# Reshaping a minibinder for SsrA-binding protein

A methionine lies in a loop at the binding site of this SsrA-binding protein, from an unclassified Ignavibacteriota bacterium, among strands bearing nonpolar residues and helices bearing arginines. All structures and binding effects described here came from computation, not laboratory measurement.

Target: MAKSDSMSGPKFKVITTNRRASYDYTLVSRYEAGIMLTGTEVKALRENKCSLQEAYVMFPKNGDDLFIMSMTIPEYSMGNRENHEPTRTRKLLLHRREIKKLQDAVKEKGMTIIPLQIYFSDHLVKLEIALAKPKKNYDKRESTKTKEVERDLKRKYKV

Starting binder: PPFDLDEPSISERLIEIAKEYGLEDEIDQFYQFLWALLYVFEDPDEEFDESFFADFSPEYAERARKALEAVREFLREQAQ

A model of the two together, with the target as the first chain:
Amino acid sequence: MAKSDSMSGPKFKVITTNRRASYDYTLVSRYEAGIMLTGTEVKALRENKCSLQEAYVMFPKNGDDLFIMSMTIPEYSMGNRENHEPTRTRKLLLHRREIKKLQDAVKEKGMTIIPLQIYFSDHLVKLEIALAKPKKNYDKRESTKTKEVERDLKRKYKV
Amino acid sequence: PPFDLDEPSISERLIEIAKEYGLEDEIDQFYQFLWALLYVFEDPDEEFDESFFADFSPEYAERARKALEAVREFLREQAQ
Repeated sequence: MAKSDSMSGPKFKVITTNRRASYDYTLVSRYEAGIMLTGTEVKALRENKCSLQEAYVMFPKNGDDLFIMSMTIPEYSMGNRENHEPTRTRKLLLHRREIKKLQDAVKEKGMTIIPLQIYFSDHLVKLEIALAKPKKNYDKRESTKTKEVERDLKRKYKV
Repeated sequence: PPFDLDEPSISERLIEIAKEYGLEDEIDQFYQFLWALLYVFEDPDEEFDESFFADFSPEYAERARKALEAVREFLREQAQ
């Protein structure tokens, strides 16, 4: 079926994932974003060449546009003259209503935006991003303390 | 979104437009561009700023801009 261009069901093919996302963050909500790519970048992505390891998503200080930073797409082997810069900043596109929700969450609730995975949906490259809160060592310690307190109460009062 | 870019009658016309404006060799880039602009914004008449073309060569950007206007005209006709 690789010879068929049937597009039956989403030809959903994960290119790469951000494996640190759920490890370092508590995920609140997820969004699907378009990404502005050059032709050589799309071709490199078809070879599954991409890293989200250092990538992060941000709004510029006074801008409404959303960008992914430090996402690496290696040069395409057949694109010697018009190849892309592997770590260039890339613009993300979402519905205007989604941009507003993301901006409000970042500004008013102190959340951050992280990339989760990049994938093909048929022949289109899309990025899944998430609103998230960082997991701090404090949050992990407080959860442990709460269980210890409850355990002590049950032991002391036989409840 | 108001239009399905994967609908054959639409996608075939978009490919023809891309060929008319010399975007045949960059068809993957052009489709990625169209999806981002037309589905994400949901309004084919919506004003785009120059940042949408910042990632393109000036030569490609000029052809893509003209092709986008032809796509907008086609989509307006489909909406009638």

The 80-residue binder met the site mainly through helices 2 and 3. Each step made several replacements in the incumbent, the best design so far, so none was tested alone.

## Step 1

The binder received D25Q, Q32K, Y39K and F52W. Q32 had hydrogen-bonded to the backbone of target I35 and V125, F52 had rested against target K91 and L93, and Y39 had grazed target H95; D25 had no steady partner. These replacements were a predicted setback for binding. No reliable pose emerged, perhaps because lysine at 32 brought charge into nonpolar surroundings.

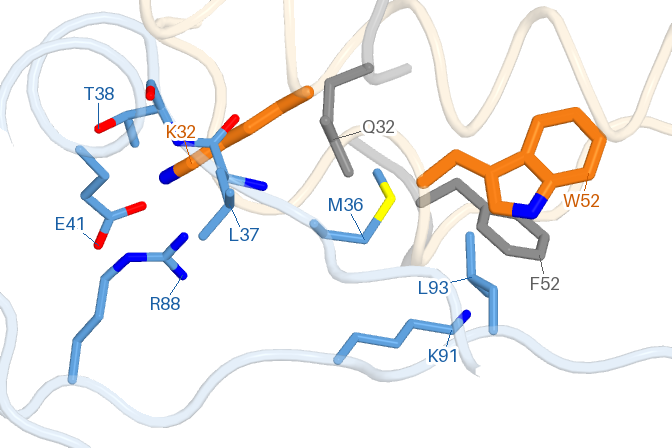
Q32K and F52W, overlaid on the earlier pose near target L37, K91 and L93, with old side chains gray, new ones orange and target residues blue. Only one of the repeated predictions is pictured each time, with dashes for its possible hydrogen bonds; the text follows the consensus of the predictions, so the two can differ.

## Step 2

I10T changed a noncontacting residue, D28L a salt-bridge partner of target R46, and F52L the ring against target K91 and L93. The modeled changes appeared to impair binding. The pose was uncertain, though leucine could not have preserved the salt bridge.

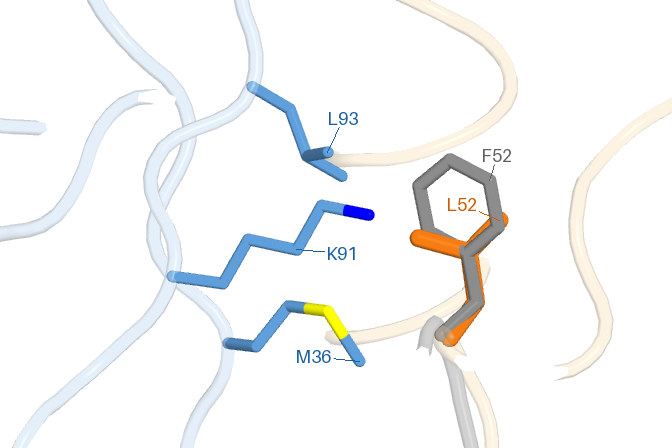
F52L beside target M36, K91 and L93.

## Step 3

D28G and F52K revisited those contacts, alongside Q29D and V40L. Q29 had hydrogen-bonded to the target's G39 backbone, and V40 had met target L93 and L94. The binder's predicted hold loosened. Placement was again unresolved; losing the acid at 28 may have contributed.

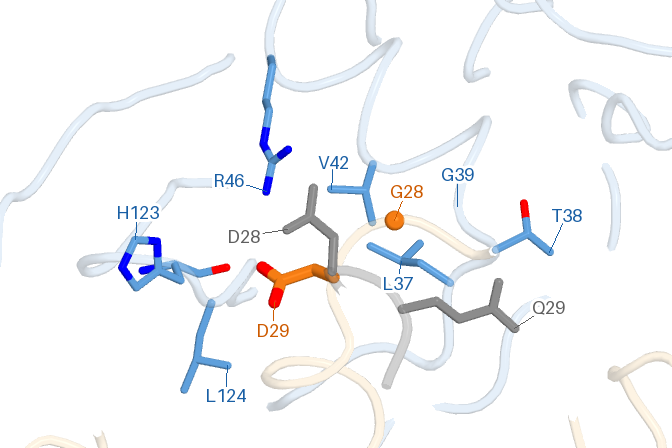
Q29D and D28G near target T38, G39 and R46.

## Step 4

The replacements were E12K, away from the interface, D28E, opposite target V42 and R46, and Y31F, against target H123 and L124. Computationally, this variant bound better and became the incumbent. E28 kept the salt bridge, possibly aided by its longer reach, while F31 only brushed target L124. Binder L5 settled against L124, and binder A36 eased away from target L93. These contacts did not clearly explain the gain.

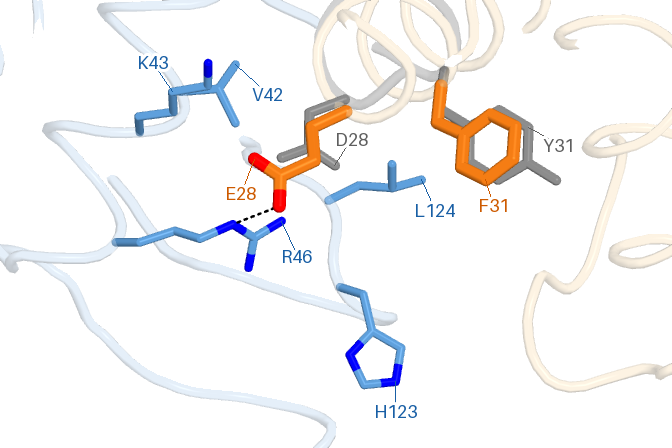
D28E and Y31F with target V42, R46, H123 and L124.

## Step 5

This step combined L5Y, W35Q, A36R and D55V. L5 had touched target L124, W35 had covered target A33, G34, L124 and K126, A36 had skimmed the neighboring surface, and D55 had paired with target R88. The combination was a large predicted setback. It gave no dependable pose; glutamine probably could not replace tryptophan's broad face.

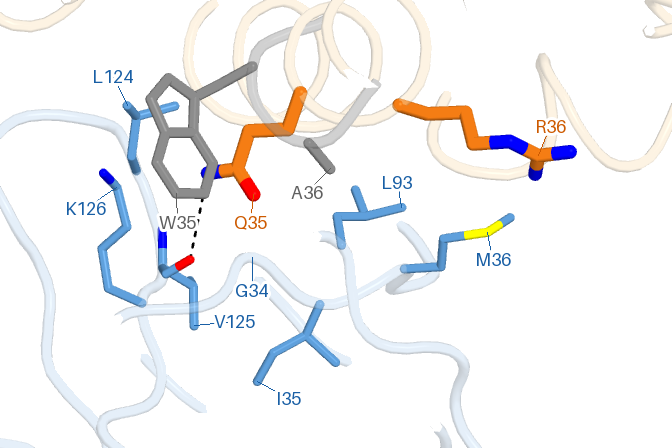
W35Q and A36R near target G34, M36 and L124.

## Step 6

S11R and D49P altered residues without steady contacts, and S51E one that grazed target K91. Modeled binding appeared severely impaired. The binder could not be placed with confidence, and such sparse former contacts did not explain why.

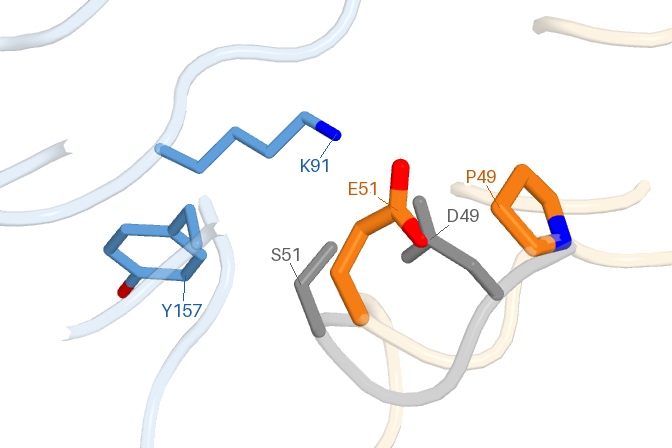
S51E and D49P with target K91 and Y157.

## Step 7

E26R changed a residue brushing target G39, while E28D and E42K changed the partners of target R46 and R97, respectively. The predicted hold loosened sharply. No credible pose remained; lysine at 42 may have turned attraction to R97 into repulsion.

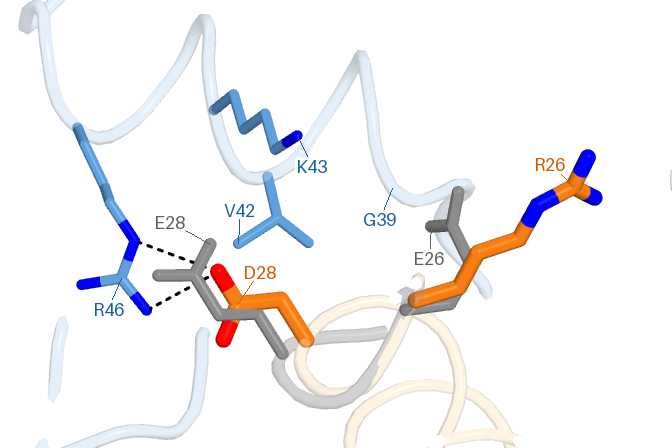
E28D and E26R near target G39, K43 and R46.

## Step 8

F33W, Y39N and F52Q replaced rings that had met target M36, grazed target E32 and H95, and leaned on target K91, respectively. The variant's computed binding compared unfavorably with the incumbent's. W33 kept M36 and N39 formed a backbone hydrogen bond with H95, but Q52 only skimmed M36 and K91, and binder W35 lost target A33. Reduced packing perhaps outweighed the new bond.

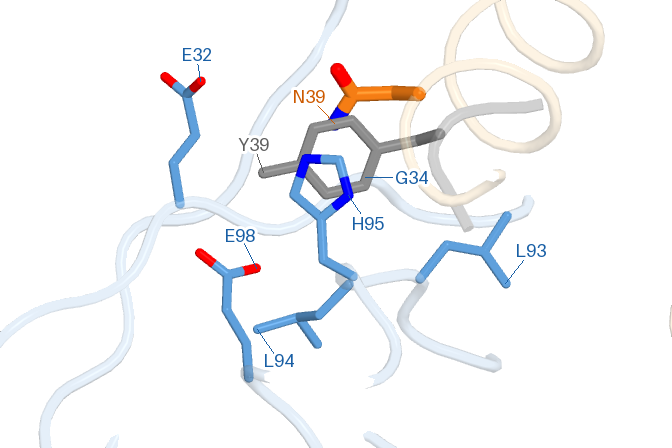
Y39N beside target E32, L94 and H95.

## Step 9

Q29L, W35E and E42Y replaced, in turn, a hydrogen-bond partner of the target's L37 and G39 backbone, the ring over target A33 and G34, and the acid facing target R97. Together they were a major predicted setback. The pose was indeterminate, plausibly because each discarded the chemistry behind a contact.

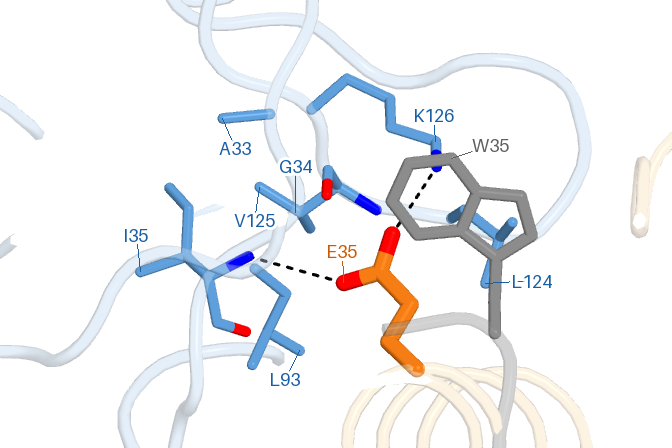
W35E near target A33, G34 and L124.

## Step 10

The binder received I15V, Q32I and D55I. I15 had lacked steady contacts, Q32 had bonded to the backbone of target I35 and V125, and D55 had paired with target R88. Modeled binding appeared greatly enhanced, making this the incumbent.

The pose shifted. I32 lay against target G34, L93 and L124, I55 against target M36 and L37, and V15 against target H123, while binder F31 engaged H123 and L124. Binder Q29 exchanged its backbone bond to target G39 for one to T38, and binder L5 left L124. Covering nonpolar surface with nonpolar side chains probably more than repaid the lost polar bonds.

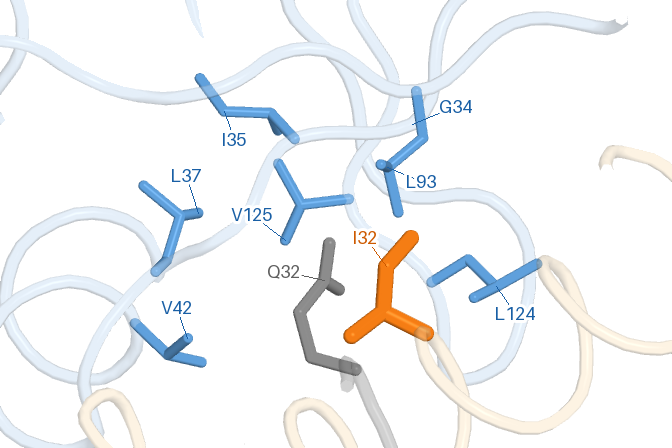
Q32I among target G34, L93 and L124.

## Step 11

S11R and S51E returned, at positions now lacking steady contacts, with F41Y, whose phenylalanine had grazed target R96. The predicted hold loosened. R11 paired with target D122, Y41 lay against R96, and E51 paired with target K91 but approached the like-charged target D65. Binder V15 lost target H123, and binder Q29 its bond to target L37. The new salt bridges apparently did not compensate.

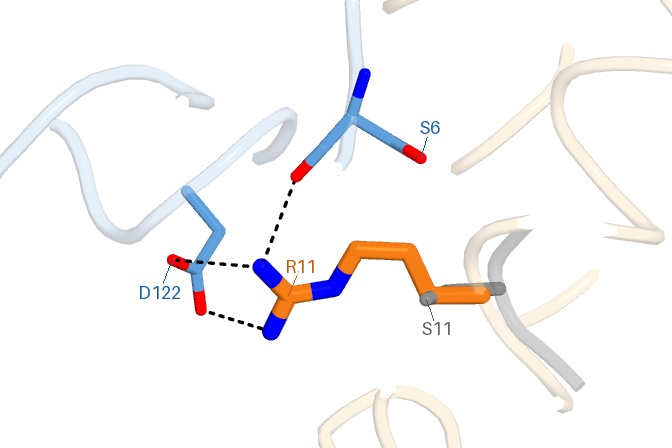
S11R with target S6 and D122.

## Step 12

Next came L5R, I27V, I32M and E42K. L5 and I27 had brushed target L124 and H123, respectively; I32 had covered target G34, L93 and L124, and E42 had engaged target H95 and R97. Computed binding fell far below the incumbent's. No trustworthy pose appeared, and charge reversal at 42 was again a suspect.

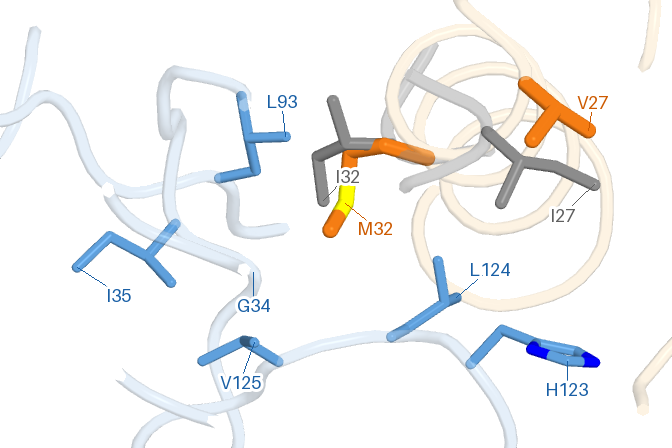
I32M and I27V near target G34, L93 and H123.

## Step 13

I27R changed a residue grazing target H123, while F52L and I55G shrank side chains that had covered target M36, K91, L93 and L37 between them. This was a severe predicted setback. Placement was unreliable, possibly because helix 3 had lost too much contact surface.

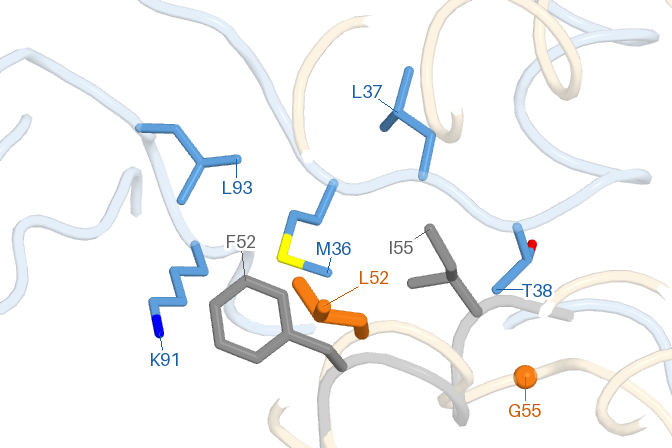
F52L and I55G, overlaid on the earlier pose near target M36, L37 and K91.

## Step 14

E28D, V40I and I55A altered the contacts with target R46, L93 and L94, and M36 and L37, respectively. Modeled binding appeared badly impaired. In a shifted pose, D28 kept its salt bridge and hydrogen-bonded to target H123, but I40 had no steady partner and A55 merely skimmed target L37 to G39. Binder I32 also lost target G34. Poorer nonpolar fit probably outweighed the gains, which included a salt bridge between binder D6 and target K126.

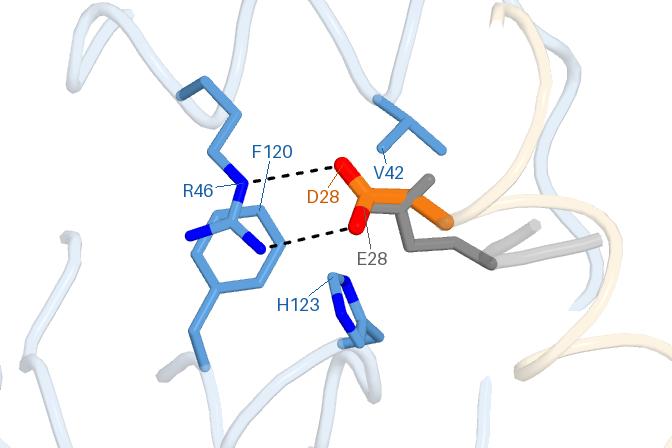
E28D with target V42, R46 and H123.

## Step 15

P44I, D49P and F74Y changed noncontacting residues, and F52Y the ring against target M36, K91 and L93. The predicted hold tightened, and the variant became the incumbent. Y52 gave up L93 but retained M36 and K91, adding a hydrogen bond to K91. That bond may have helped, although the other replacements, still without target contacts, could have acted through the fold.

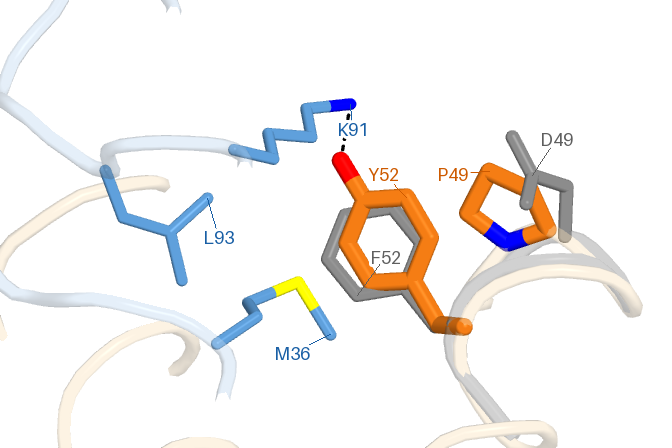
F52Y and D49P with target M36, K91 and L93.

## Step 16

The replacements were Q29N, F31G and Y52R. Q29 had bonded to the backbone of target L37 and T38, F31 had rested on target H123, and Y52 on target M36 and K91. Computationally, binding was much poorer than the incumbent's. No secure pose was found; glycine may have weakened helix 2, and arginine may have repelled K91.

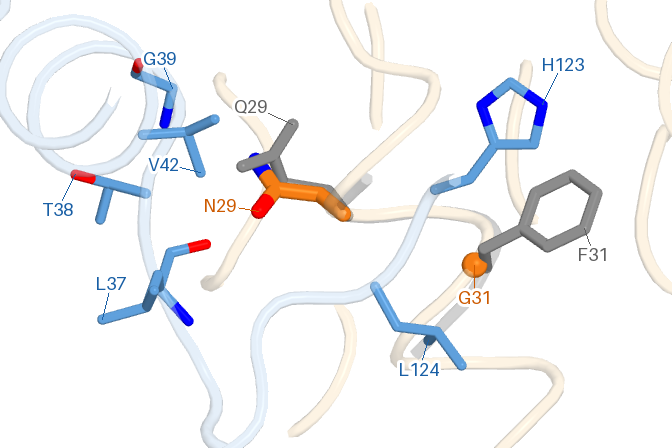
Q29N and F31G, overlaid on the earlier pose near target L37, T38 and H123.

## Step 17

W35R, V40H and Y52Q replaced residues that had covered target A33, G34, L93 and L124; L93 and L94; and M36 and K91, respectively. They were a large predicted setback. The pose was unresolved, and these more polar side chains probably suited the largely nonpolar surface poorly.

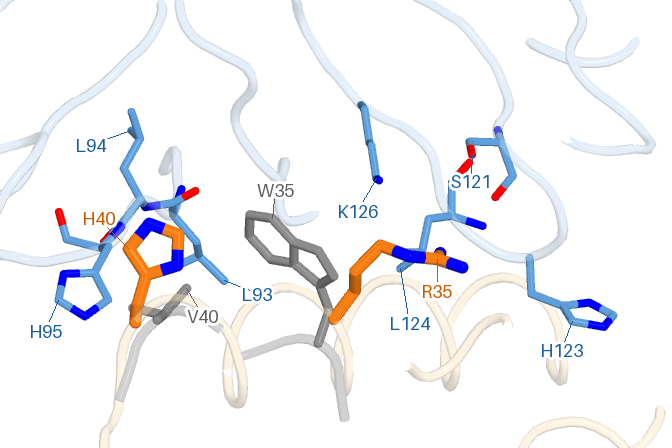
V40H and W35R, overlaid on the earlier pose near target L93, L94 and L124.

## What the predictions favor

The best design came from step 15 and retained the replacements of steps 4 and 10. Its interface was confidently modeled, and its predicted binding far surpassed that of the starting binder.

Final binder: PPFDLDEPSISKRLVEIAKEYGLEDEIEQFFIFLWALLYVFEDIDEEFPESYFAIFSPEYAERARKALEAVREYLREQAQ

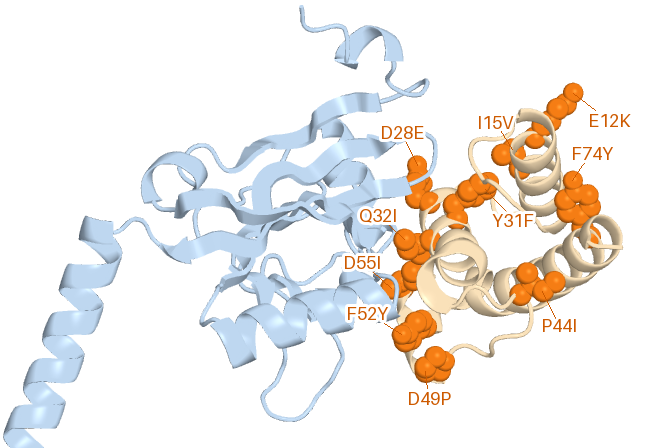
The final complex, with the target pale blue, the binder pale orange and side chains differing from the start as orange spheres.

The predictions favored a closely fitted nonpolar center: binder I32 and W35 over target G34, L93 and L124, V40 against target L93 and L94, and I55 on target M36 and L37. Binder V15 and F31 met target H123. Around this center they favored specific polar partners: acids at binder positions 28 and 42 for target R46 and R97, glutamine at 29 for the target's L37 and T38 backbone, and tyrosine at 52 for target K91.

With the caution that replacements always came in groups, the predictions argued against polar substitutes for binder W35, larger residues at 40, very small ones at 55, anything tried at 52 other than phenylalanine or tyrosine, and loss of either acid. Extra salt bridges appeared to be a poor exchange for nonpolar fit.